# Side-chain replacements in a nanobody against an Acetobacter acyl carrier protein

The nanobody covers a largely helical surface of the acyl carrier protein from Acetobacter, where exposed leucines, a threonine and a tyrosine lie among acidic side chains. All structures and binding effects described here come from computation, and none has been measured in the laboratory.

Target sequence: MNSELISKKLIRVFCEAFPSLTKESAPDATIDNTPGWDSLATLTLFTLIEERMGIKIGYDSLTTVKSFSDIKKEIEKEVK

Starting nanobody sequence: EVQLVESGGGLVQAGGSLRLSCVASGIDVSRHFIAWYRQPPGNERDWVAVIHREVELYADSVKGRFTVSRDNAKNTLYLQMNSLEPEDTATYYCWDRLSRIWGQGTLVTVSS

Predicted structure:
């Protein structure tokens, strides 16, 4: 799975988790600019990524990821 | 069919404790993303605690006072609530993310 496909699938996940996001805004999402992004939302994102993409991110990352880019990096680590 | 049934609510003095139960059927509590929510009188429903696999998360307002747990043999979630405050007064619900099913709720009233 290449980086472009990862981004496309992750955009769908973010739009599902955060109604305020669009396909255009999701890649720029951060905890600071996305309403409703709390610890429950991060766990929900990880759960959706596993369900929609088949990729399991380690739960030790729950407190360190703060953006779409951070989560994409975690996904890329798992698909190698 | 999925059912969630909460129990254990009641009237308690401030500083007291209660343990809520959520008995599930039609789903497996060991495998599901299941959360406790509460709805204070006149307010929106808000999350309290969630358990999913090895992860437990708590809302800031209840950290250190509430503990979520499960008994897989009984297919039951628990919410242990300690050091209760009047602000904890609410109807408490459990919720399964995958099925989107809510329980009917159990009322907790904390008097000062």
């Amino acid at each position: 799975m290449n980086s472009e496909l990862i981004s496309k699938k992750l955009i769908r996940v973010f739009c599902e988790a955060f109604p305020s996001l669009t396909k255009e805004s999701a890649p720029d999402a951060t905890i600071d600019n996305t309403p409703g992004w709390d610890s429950l939302a991060t766990l929900t994102l990880f759960t959706l990524i596993e369900e929609r993409m088949g990729i399991k991110i380690g739960y030790d990352s729950l407190t360190t990821v703060k953006s779409f880019s951070d989560i994409k990096k975690e996904i890329e680590k798992e698909v190698k | 069919e999925v059912q969630l049934v909460e129990s254990g609510g009641g009237l308690v003095q401030a500083g007291g404790s209660l343990r809520l139960s959520c008995v599930a059927s039609g789903i497996d509590v060991s495998r599901h993303f299941i959360a406790w929510y509460r709805q204070p009188p006149g307010n929106e429903r808000d999350w309290v605690a969630v358990i999913h696999r090895e992860v437990e998360l708590y809302a800031d307002s209840v950290k250190g006072r509430f503990t979520v747990s499960r008994d897989n043999a009984k297919n039951t979630l628990y919410l242990q609530m300690n050091s209760l405050e009047p602000e904890d007064t609410a109807t408490y619900y459990c919720w399964d993310r995958l099925s989107r099913i809510w329980g009917q709720g159990t009322l907790v009233t904390v008097s000062s």

Residues are numbered sequentially along each chain, without an antibody numbering scheme. In the starting model, the binder's Phe33 in CDR1 lies against the target's Leu40, Leu43 and Thr47. Framework residues Trp47 and Val50, the latter counted here with CDR2, flank the target's Leu40, and Trp47 also hydrogen-bonds to the target's Asp38. The rest of CDR2 extends over Leu43 toward Glu50, Tyr59 and Leu62, while CDR3 reaches Glu51. Each variant is built on the best design so far and compared with it.

## R97A

In CDR3, the binder's Arg97 forms a salt bridge with the target's Glu51, and the first replacement shortens it to alanine. The variant is predicted to bind far worse, and no reliable model of the complex emerges. Alanine has neither the charge nor the bulk of arginine, so this result alone cannot say which is missed.

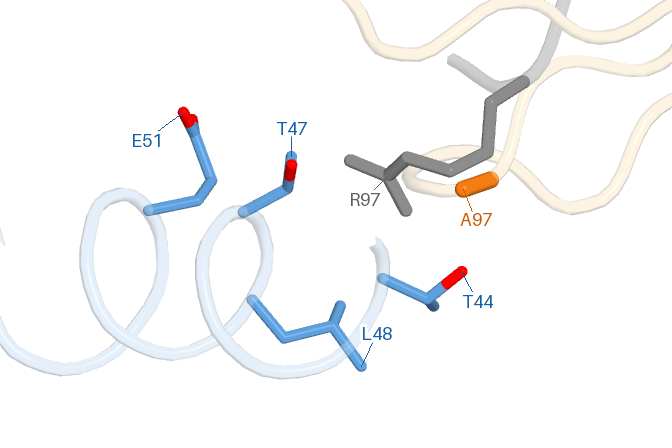
R97A beside the target's Thr44, Thr47, Leu48 and Glu51, with the old side chain gray, the new one orange and target residues blue, as in all close-ups. In every panel, a dashed line is a polar contact in that particular model; only those that persist from model to model count as bonds in the text.

## H52N

The binder's His52, in CDR2, rests against the target's Leu43. With asparagine in its place, predicted binding is far worse and the nanobody's placement becomes uncertain. A small polar amide is probably a poor substitute for a flat ring against a leucine.

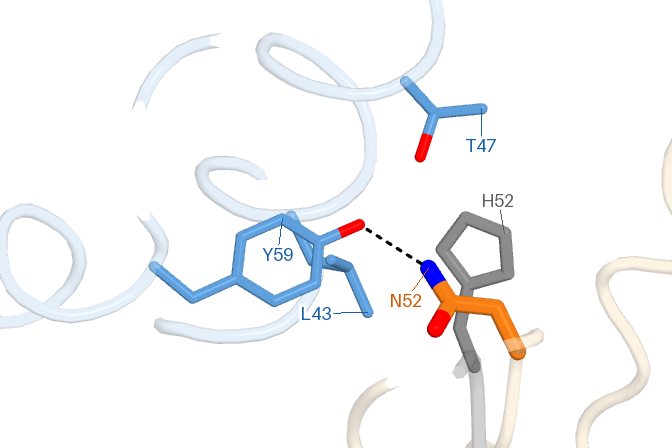
H52N with the target's Leu43, Thr47 and Tyr59.

## L57G

Further along CDR2, Leu57 covers the target's Ser39 and Leu43. Replacing it with glycine gives a variant predicted to bind far worse, with no dependable binding orientation. Removing the side chain presumably uncovers part of Leu43, and glycine may also loosen the backbone.

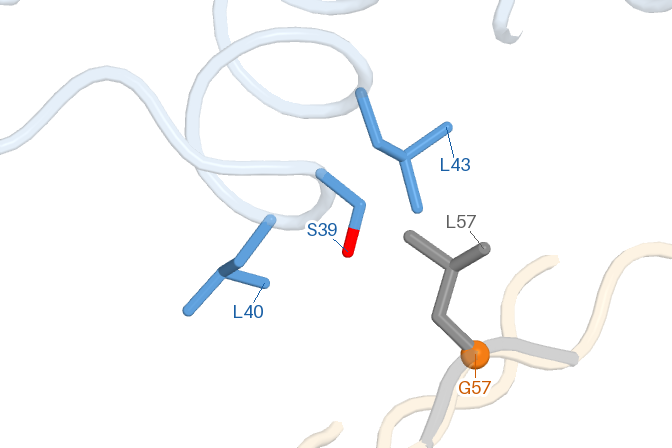
L57G, laid onto the earlier design's pose, with the target's Ser39, Leu40 and Leu43.

## H52F

Phenylalanine now replaces the binder's His52 against the target's Leu43. This variant is predicted to bind about as well as the starting design, which is retained. Phe52 keeps the Leu43 contact, while the binder's Val55 loses its own and Arg53 gains a hydrogen bond to the target's Tyr59. Together with the asparagine result, this suggests that the ring matters more than histidine's polar nitrogens.

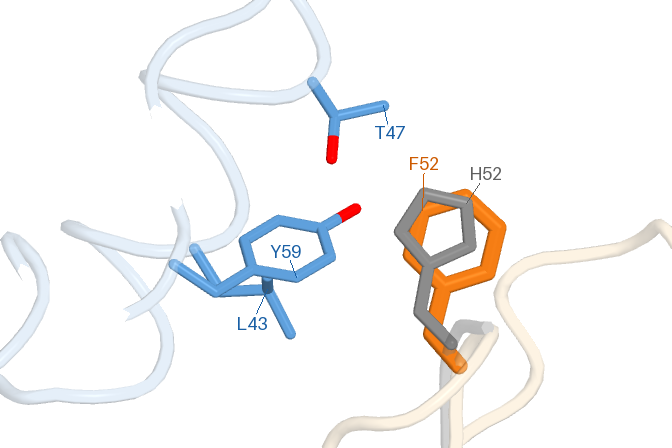
H52F among the target's Leu43, Thr47 and Tyr59.

## R97L

The binder's Arg97, the salt-bridge partner of the target's Glu51, is replaced with leucine. The variant is predicted to bind better and becomes the best design so far, so R97L is carried forward.

Leu97 settles against the target's Thr44, Thr47 and Leu48. Nearby, the binder's Leu98 now touches Glu51, and Arg100 forms a salt bridge with the target's Glu16. The original charge pair is therefore dispensable in the model. Leucine probably suits the nonpolar surface offered by Leu48 and the threonine methyl groups, which alanine is too short to cover, and the neighbors' new contacts may add to the gain.

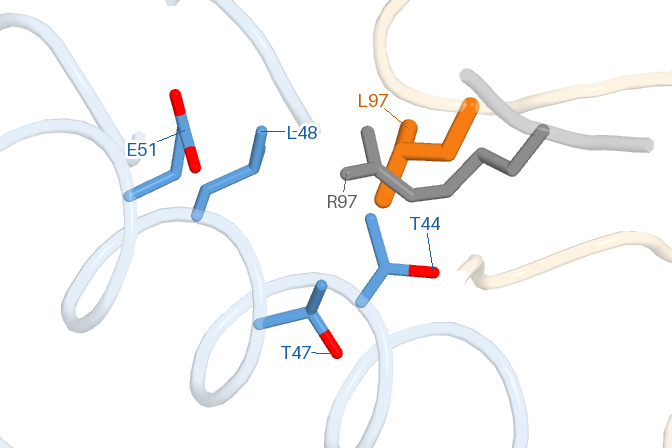
R97L with the target's Thr44, Thr47, Leu48 and Glu51.

## R53V

Arg53 in the binder's CDR2 pairs with the target's Glu50 and lies along Tyr59. Valine at this position is predicted to bind worse. The salt bridge disappears and Val53 only grazes Tyr59, although the binder's His52 gains a hydrogen bond to the target's Thr47. The short, branched side chain probably lacks reach, but this variant does not separate the two losses.

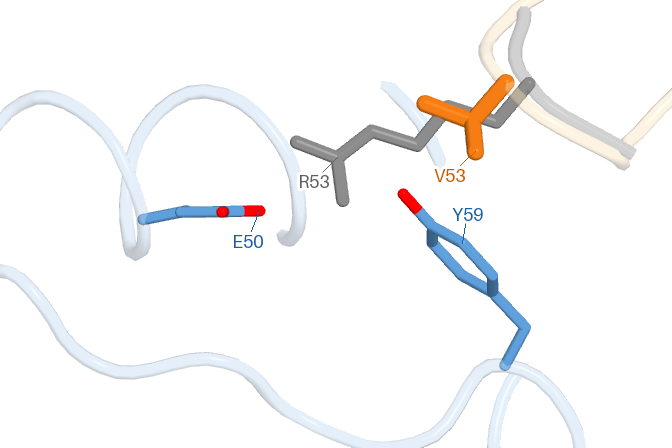
R53V near the target's Glu50 and Tyr59.

## L57N

Asparagine takes the place of the binder's Leu57, over the target's Ser39 and Leu43. The prediction is for far worse binding, without a well-defined complex. Because asparagine resembles leucine in outline, the likely problem is its polarity: an amide gives up contact with water and receives no hydrogen bond from a leucine side chain in return.

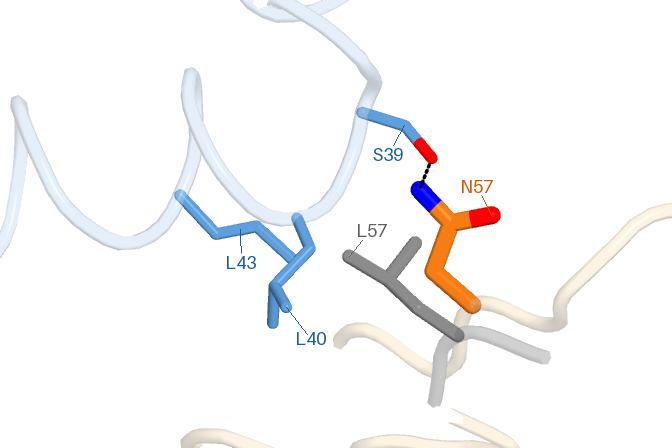
L57N beside the target's Ser39, Leu40 and Leu43.

## L98Y

In the best design so far, Leu98 of CDR3 leans on the target's Glu51. A tyrosine here is predicted to bind far worse. Tyr98 nevertheless touches both Glu51 and Thr47, while the binder's His52 shifts from the target's Leu43 to Thr47. The larger ring may disturb the neighboring packing, and its added contact brings no net benefit.

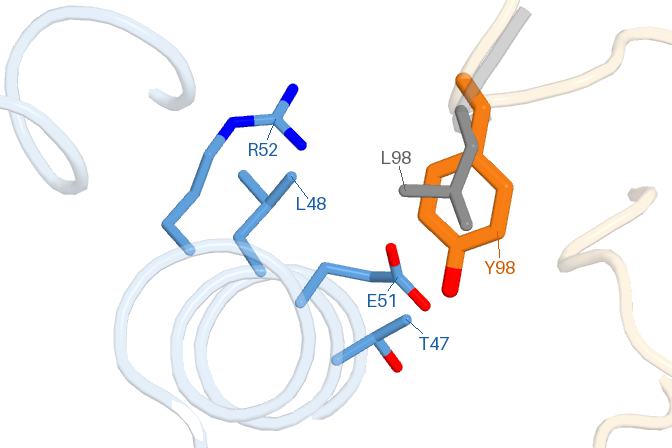
L98Y with the target's Thr47, Leu48, Glu51 and Arg52.

## F33T

The binder's Phe33 spans the target's Leu40, Leu43, Thr44 and Thr47 at this stage. When threonine replaces it, the design is expected to bind far worse.

Thr33 reaches only Thr47, to which it also hydrogen-bonds. The binder's Val50 picks up a contact with Leu43, and His52 gains hydrogen bonds to the target's Glu50 and Tyr59. These polar interactions apparently cannot repay the loss of a broad hydrophobic ring at the center of the interface.

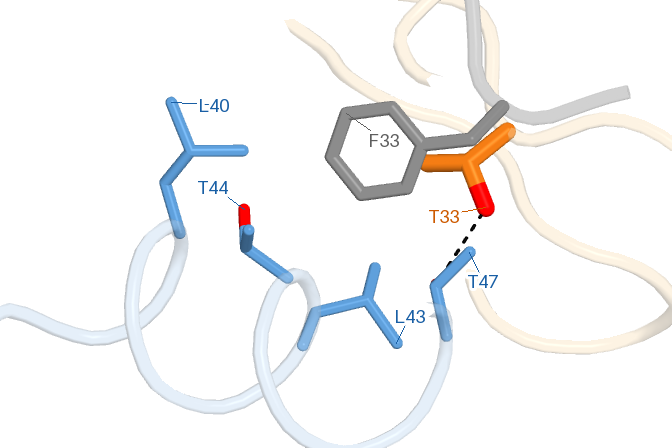
F33T facing the target's Leu40, Leu43, Thr44 and Thr47.

## L57T

Threonine is substituted for the binder's Leu57, which contacts the target's Ser39 and Leu43. This variant is predicted to bind far worse, and its position on the target is unresolved. Threonine is shorter than leucine and partly polar. With glycine and asparagine faring similarly, the position seems to need both nonpolar character and sufficient length.

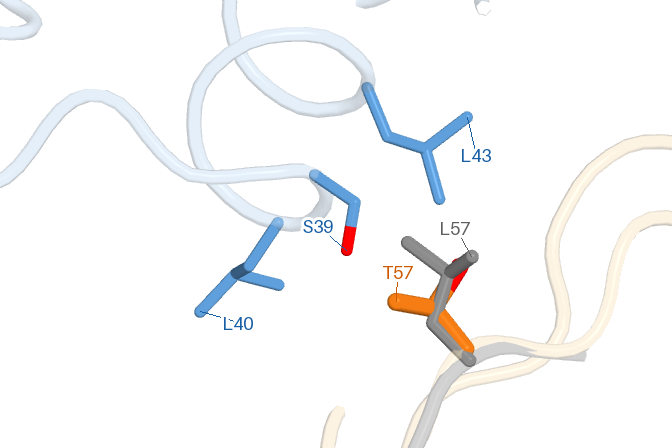
L57T with the target's Ser39, Leu40 and Leu43.

## R53K

The binder's Arg53, which engages the target's Glu50 and Tyr59, becomes lysine. Predicted binding is essentially unchanged, and arginine stays. Lys53 preserves both the salt bridge and the tyrosine contact, with its positive charge close to the target's Lys56. One long, basic side chain appears to stand in for the other.

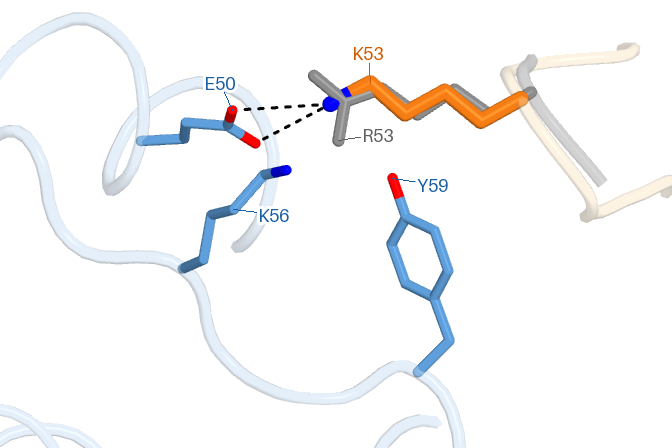
R53K among the target's Glu50, Lys56 and Tyr59.

## L98Q

Glutamine replaces the binder's Leu98 next to the target's Glu51. The resulting design is predicted to bind far worse. Gln98 still lies against Glu51, so the contacts do not explain the drop. Leucine's shape or nonpolar character may help to organize CDR3.

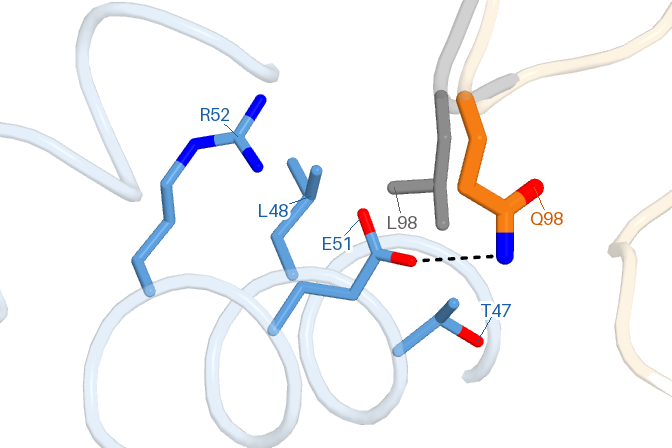
L98Q near the target's Thr47, Leu48, Glu51 and Arg52.

## V55I

Val55 of the binder's CDR2 sits among the target's Leu43, Tyr59 and Leu62. Isoleucine, larger by one carbon, makes little difference to predicted binding and is not adopted. Ile55 touches the same residues, and the binder's His52 adds a contact with the target's Thr47. This hydrophobic site seems to accommodate the extra bulk without rewarding it.

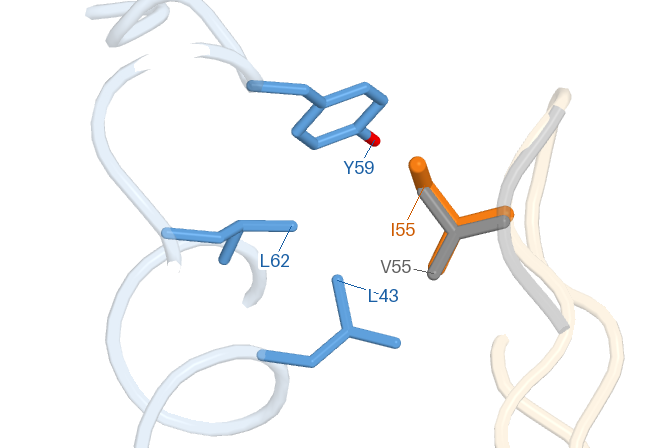
V55I with the target's Leu43, Tyr59 and Leu62.

## H52P

Proline is introduced in place of the binder's His52, a neighbor of the target's Leu43. The variant is predicted to bind far worse and yields no trustworthy arrangement of the two proteins. Proline lacks the projecting aromatic ring shared by histidine and phenylalanine, and its constrained backbone may also distort CDR2.

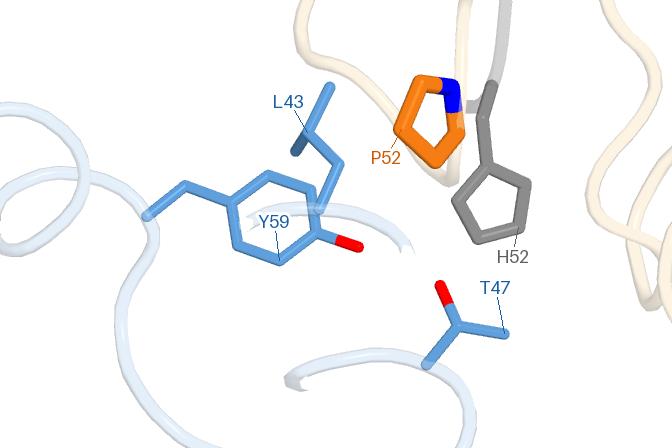
H52P beside the target's Leu43, Thr47 and Tyr59.

## H32N

His32, in the binder's CDR1, makes no persistent contact with the target and is replaced with asparagine. This variant is predicted to bind better, and it becomes the best design so far, carrying both H32N and R97L. Asn32 has no persistent target contact either, so direct interactions do not account for the gain. An effect on the loop that presents the adjacent Phe33 is possible but unproven.

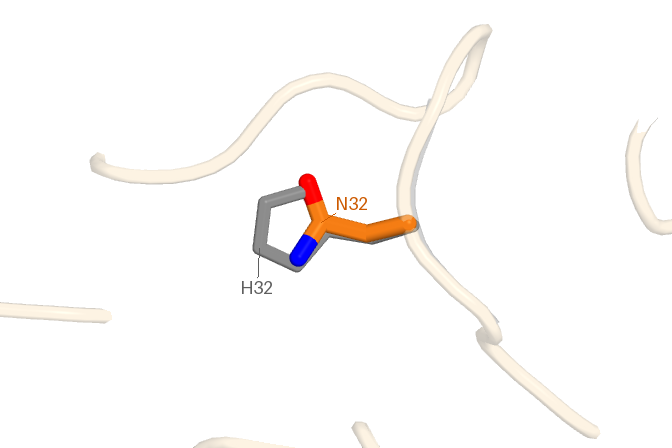
H32N, with no target residue close enough to be drawn.

## R100K

In CDR3, the binder's Arg100 forms a salt bridge with the target's Glu16 while lying near the like charge of the target's Arg52. Lysine here is predicted to bind about equally well, so arginine is kept. Lys100 maintains the salt bridge and is no longer close to Arg52. Either basic residue seems adequate, and any relief of repulsion is too small to show.

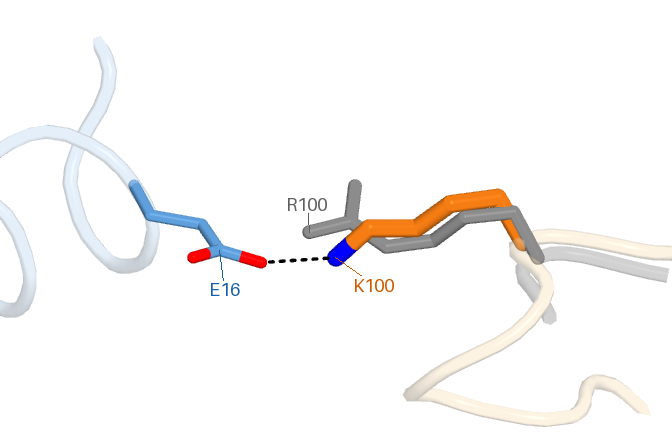
R100K with the target's Glu16.

## L98H

The binder's Leu98, in contact with the target's Glu51, is exchanged for histidine. Binding is predicted to be far worse. His98 only brushes Glu51, but that is unlikely to be the whole reason, since tyrosine and glutamine keep the contact and also fare badly. All three introduce polar groups and depart from leucine's shape, either of which may be unwelcome here.

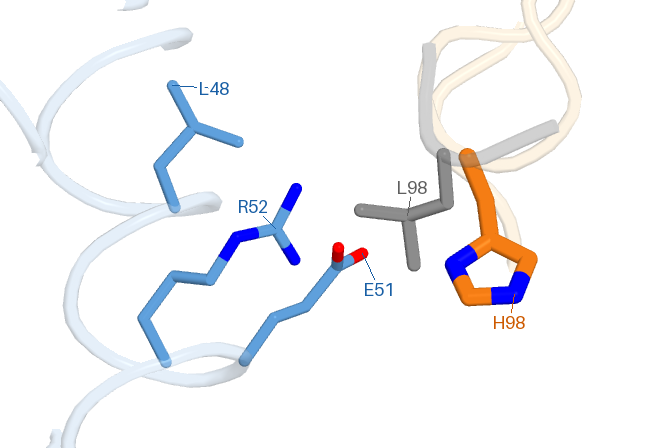
L98H near the target's Leu48, Glu51 and Arg52.

## R53H

Histidine replaces the binder's Arg53, which pairs with the target's Glu50, rests on Tyr59 and lies close to Lys56. The variant is predicted to bind much as before and is not carried forward. His53 keeps the Tyr59 contact but has neither the salt bridge nor the unfavorable approach to Lys56.

Arginine, lysine and histidine all cover Tyr59, whereas valine hardly reaches it. Packing on the tyrosine thus seems to matter more than the salt bridge, whose benefit the nearby Lys56 may partly cancel.

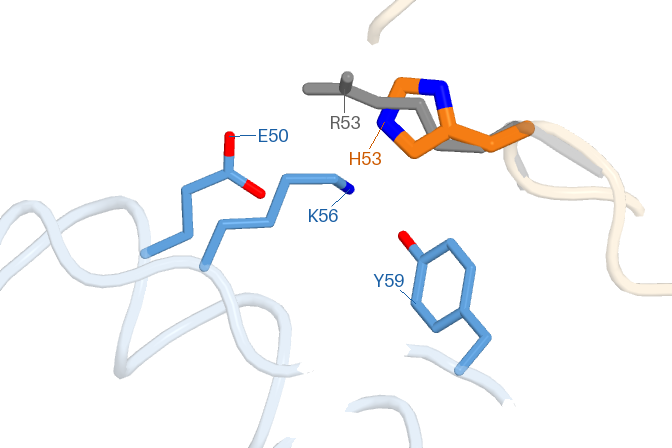
R53H with the target's Glu50, Lys56 and Tyr59.

## The final design

The best design overall combines H32N and R97L. It is predicted to bind far better than the starting nanobody, and its interface is modelled with confidence.

Final sequence: EVQLVESGGGLVQAGGSLRLSCVASGIDVSRNFIAWYRQPPGNERDWVAVIHREVELYADSVKGRFTVSRDNAKNTLYLQMNSLEPEDTATYYCWDLLSRIWGQGTLVTVSS

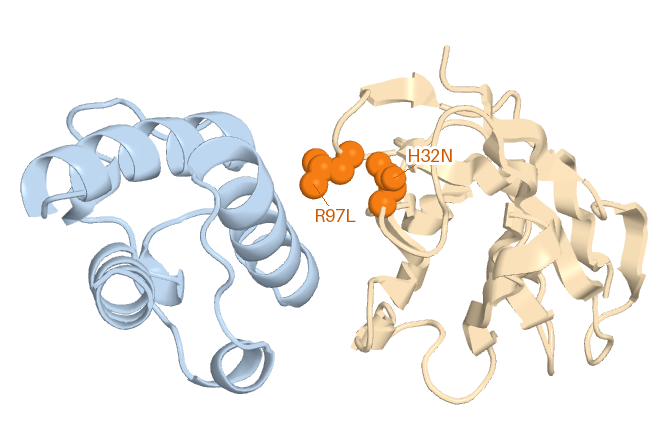
The whole final complex, with the target pale blue, the binder pale orange and the side chains that differ from the start as orange spheres.

## What this target asks of a binder

The predictions favor hydrophobic coverage of the helical face around the target's Leu40, Leu43, Thr47 and Leu48. On the binder, this means a broad ring such as phenylalanine at position 33, an aromatic histidine or phenylalanine at 52, and leucine at 57. Leucine is also favored at 97, where it outperforms a salt-bridging arginine, and at 98, for reasons the contacts leave unclear. Valine and isoleucine serve equally at 55. The binder's Trp47 and Val50 contact the target's Leu40 but remain untested.

At the edges, the models favor a side chain at binder position 53 that reaches the target's Tyr59, whether charged or not. Arginine and lysine both pair position 100 with the target's Glu16, though the need for that charge is untested. Asparagine is preferred to histidine at 32, away from direct contact.

The replacements that the predictions disfavor are small or polar substitutes at binder positions 33 and 57, asparagine or proline at 52, valine at 53, alanine at 97, and tyrosine, glutamine or histidine at 98. On this surface, added hydrogen bonds are not expected to make up for lost hydrophobic packing.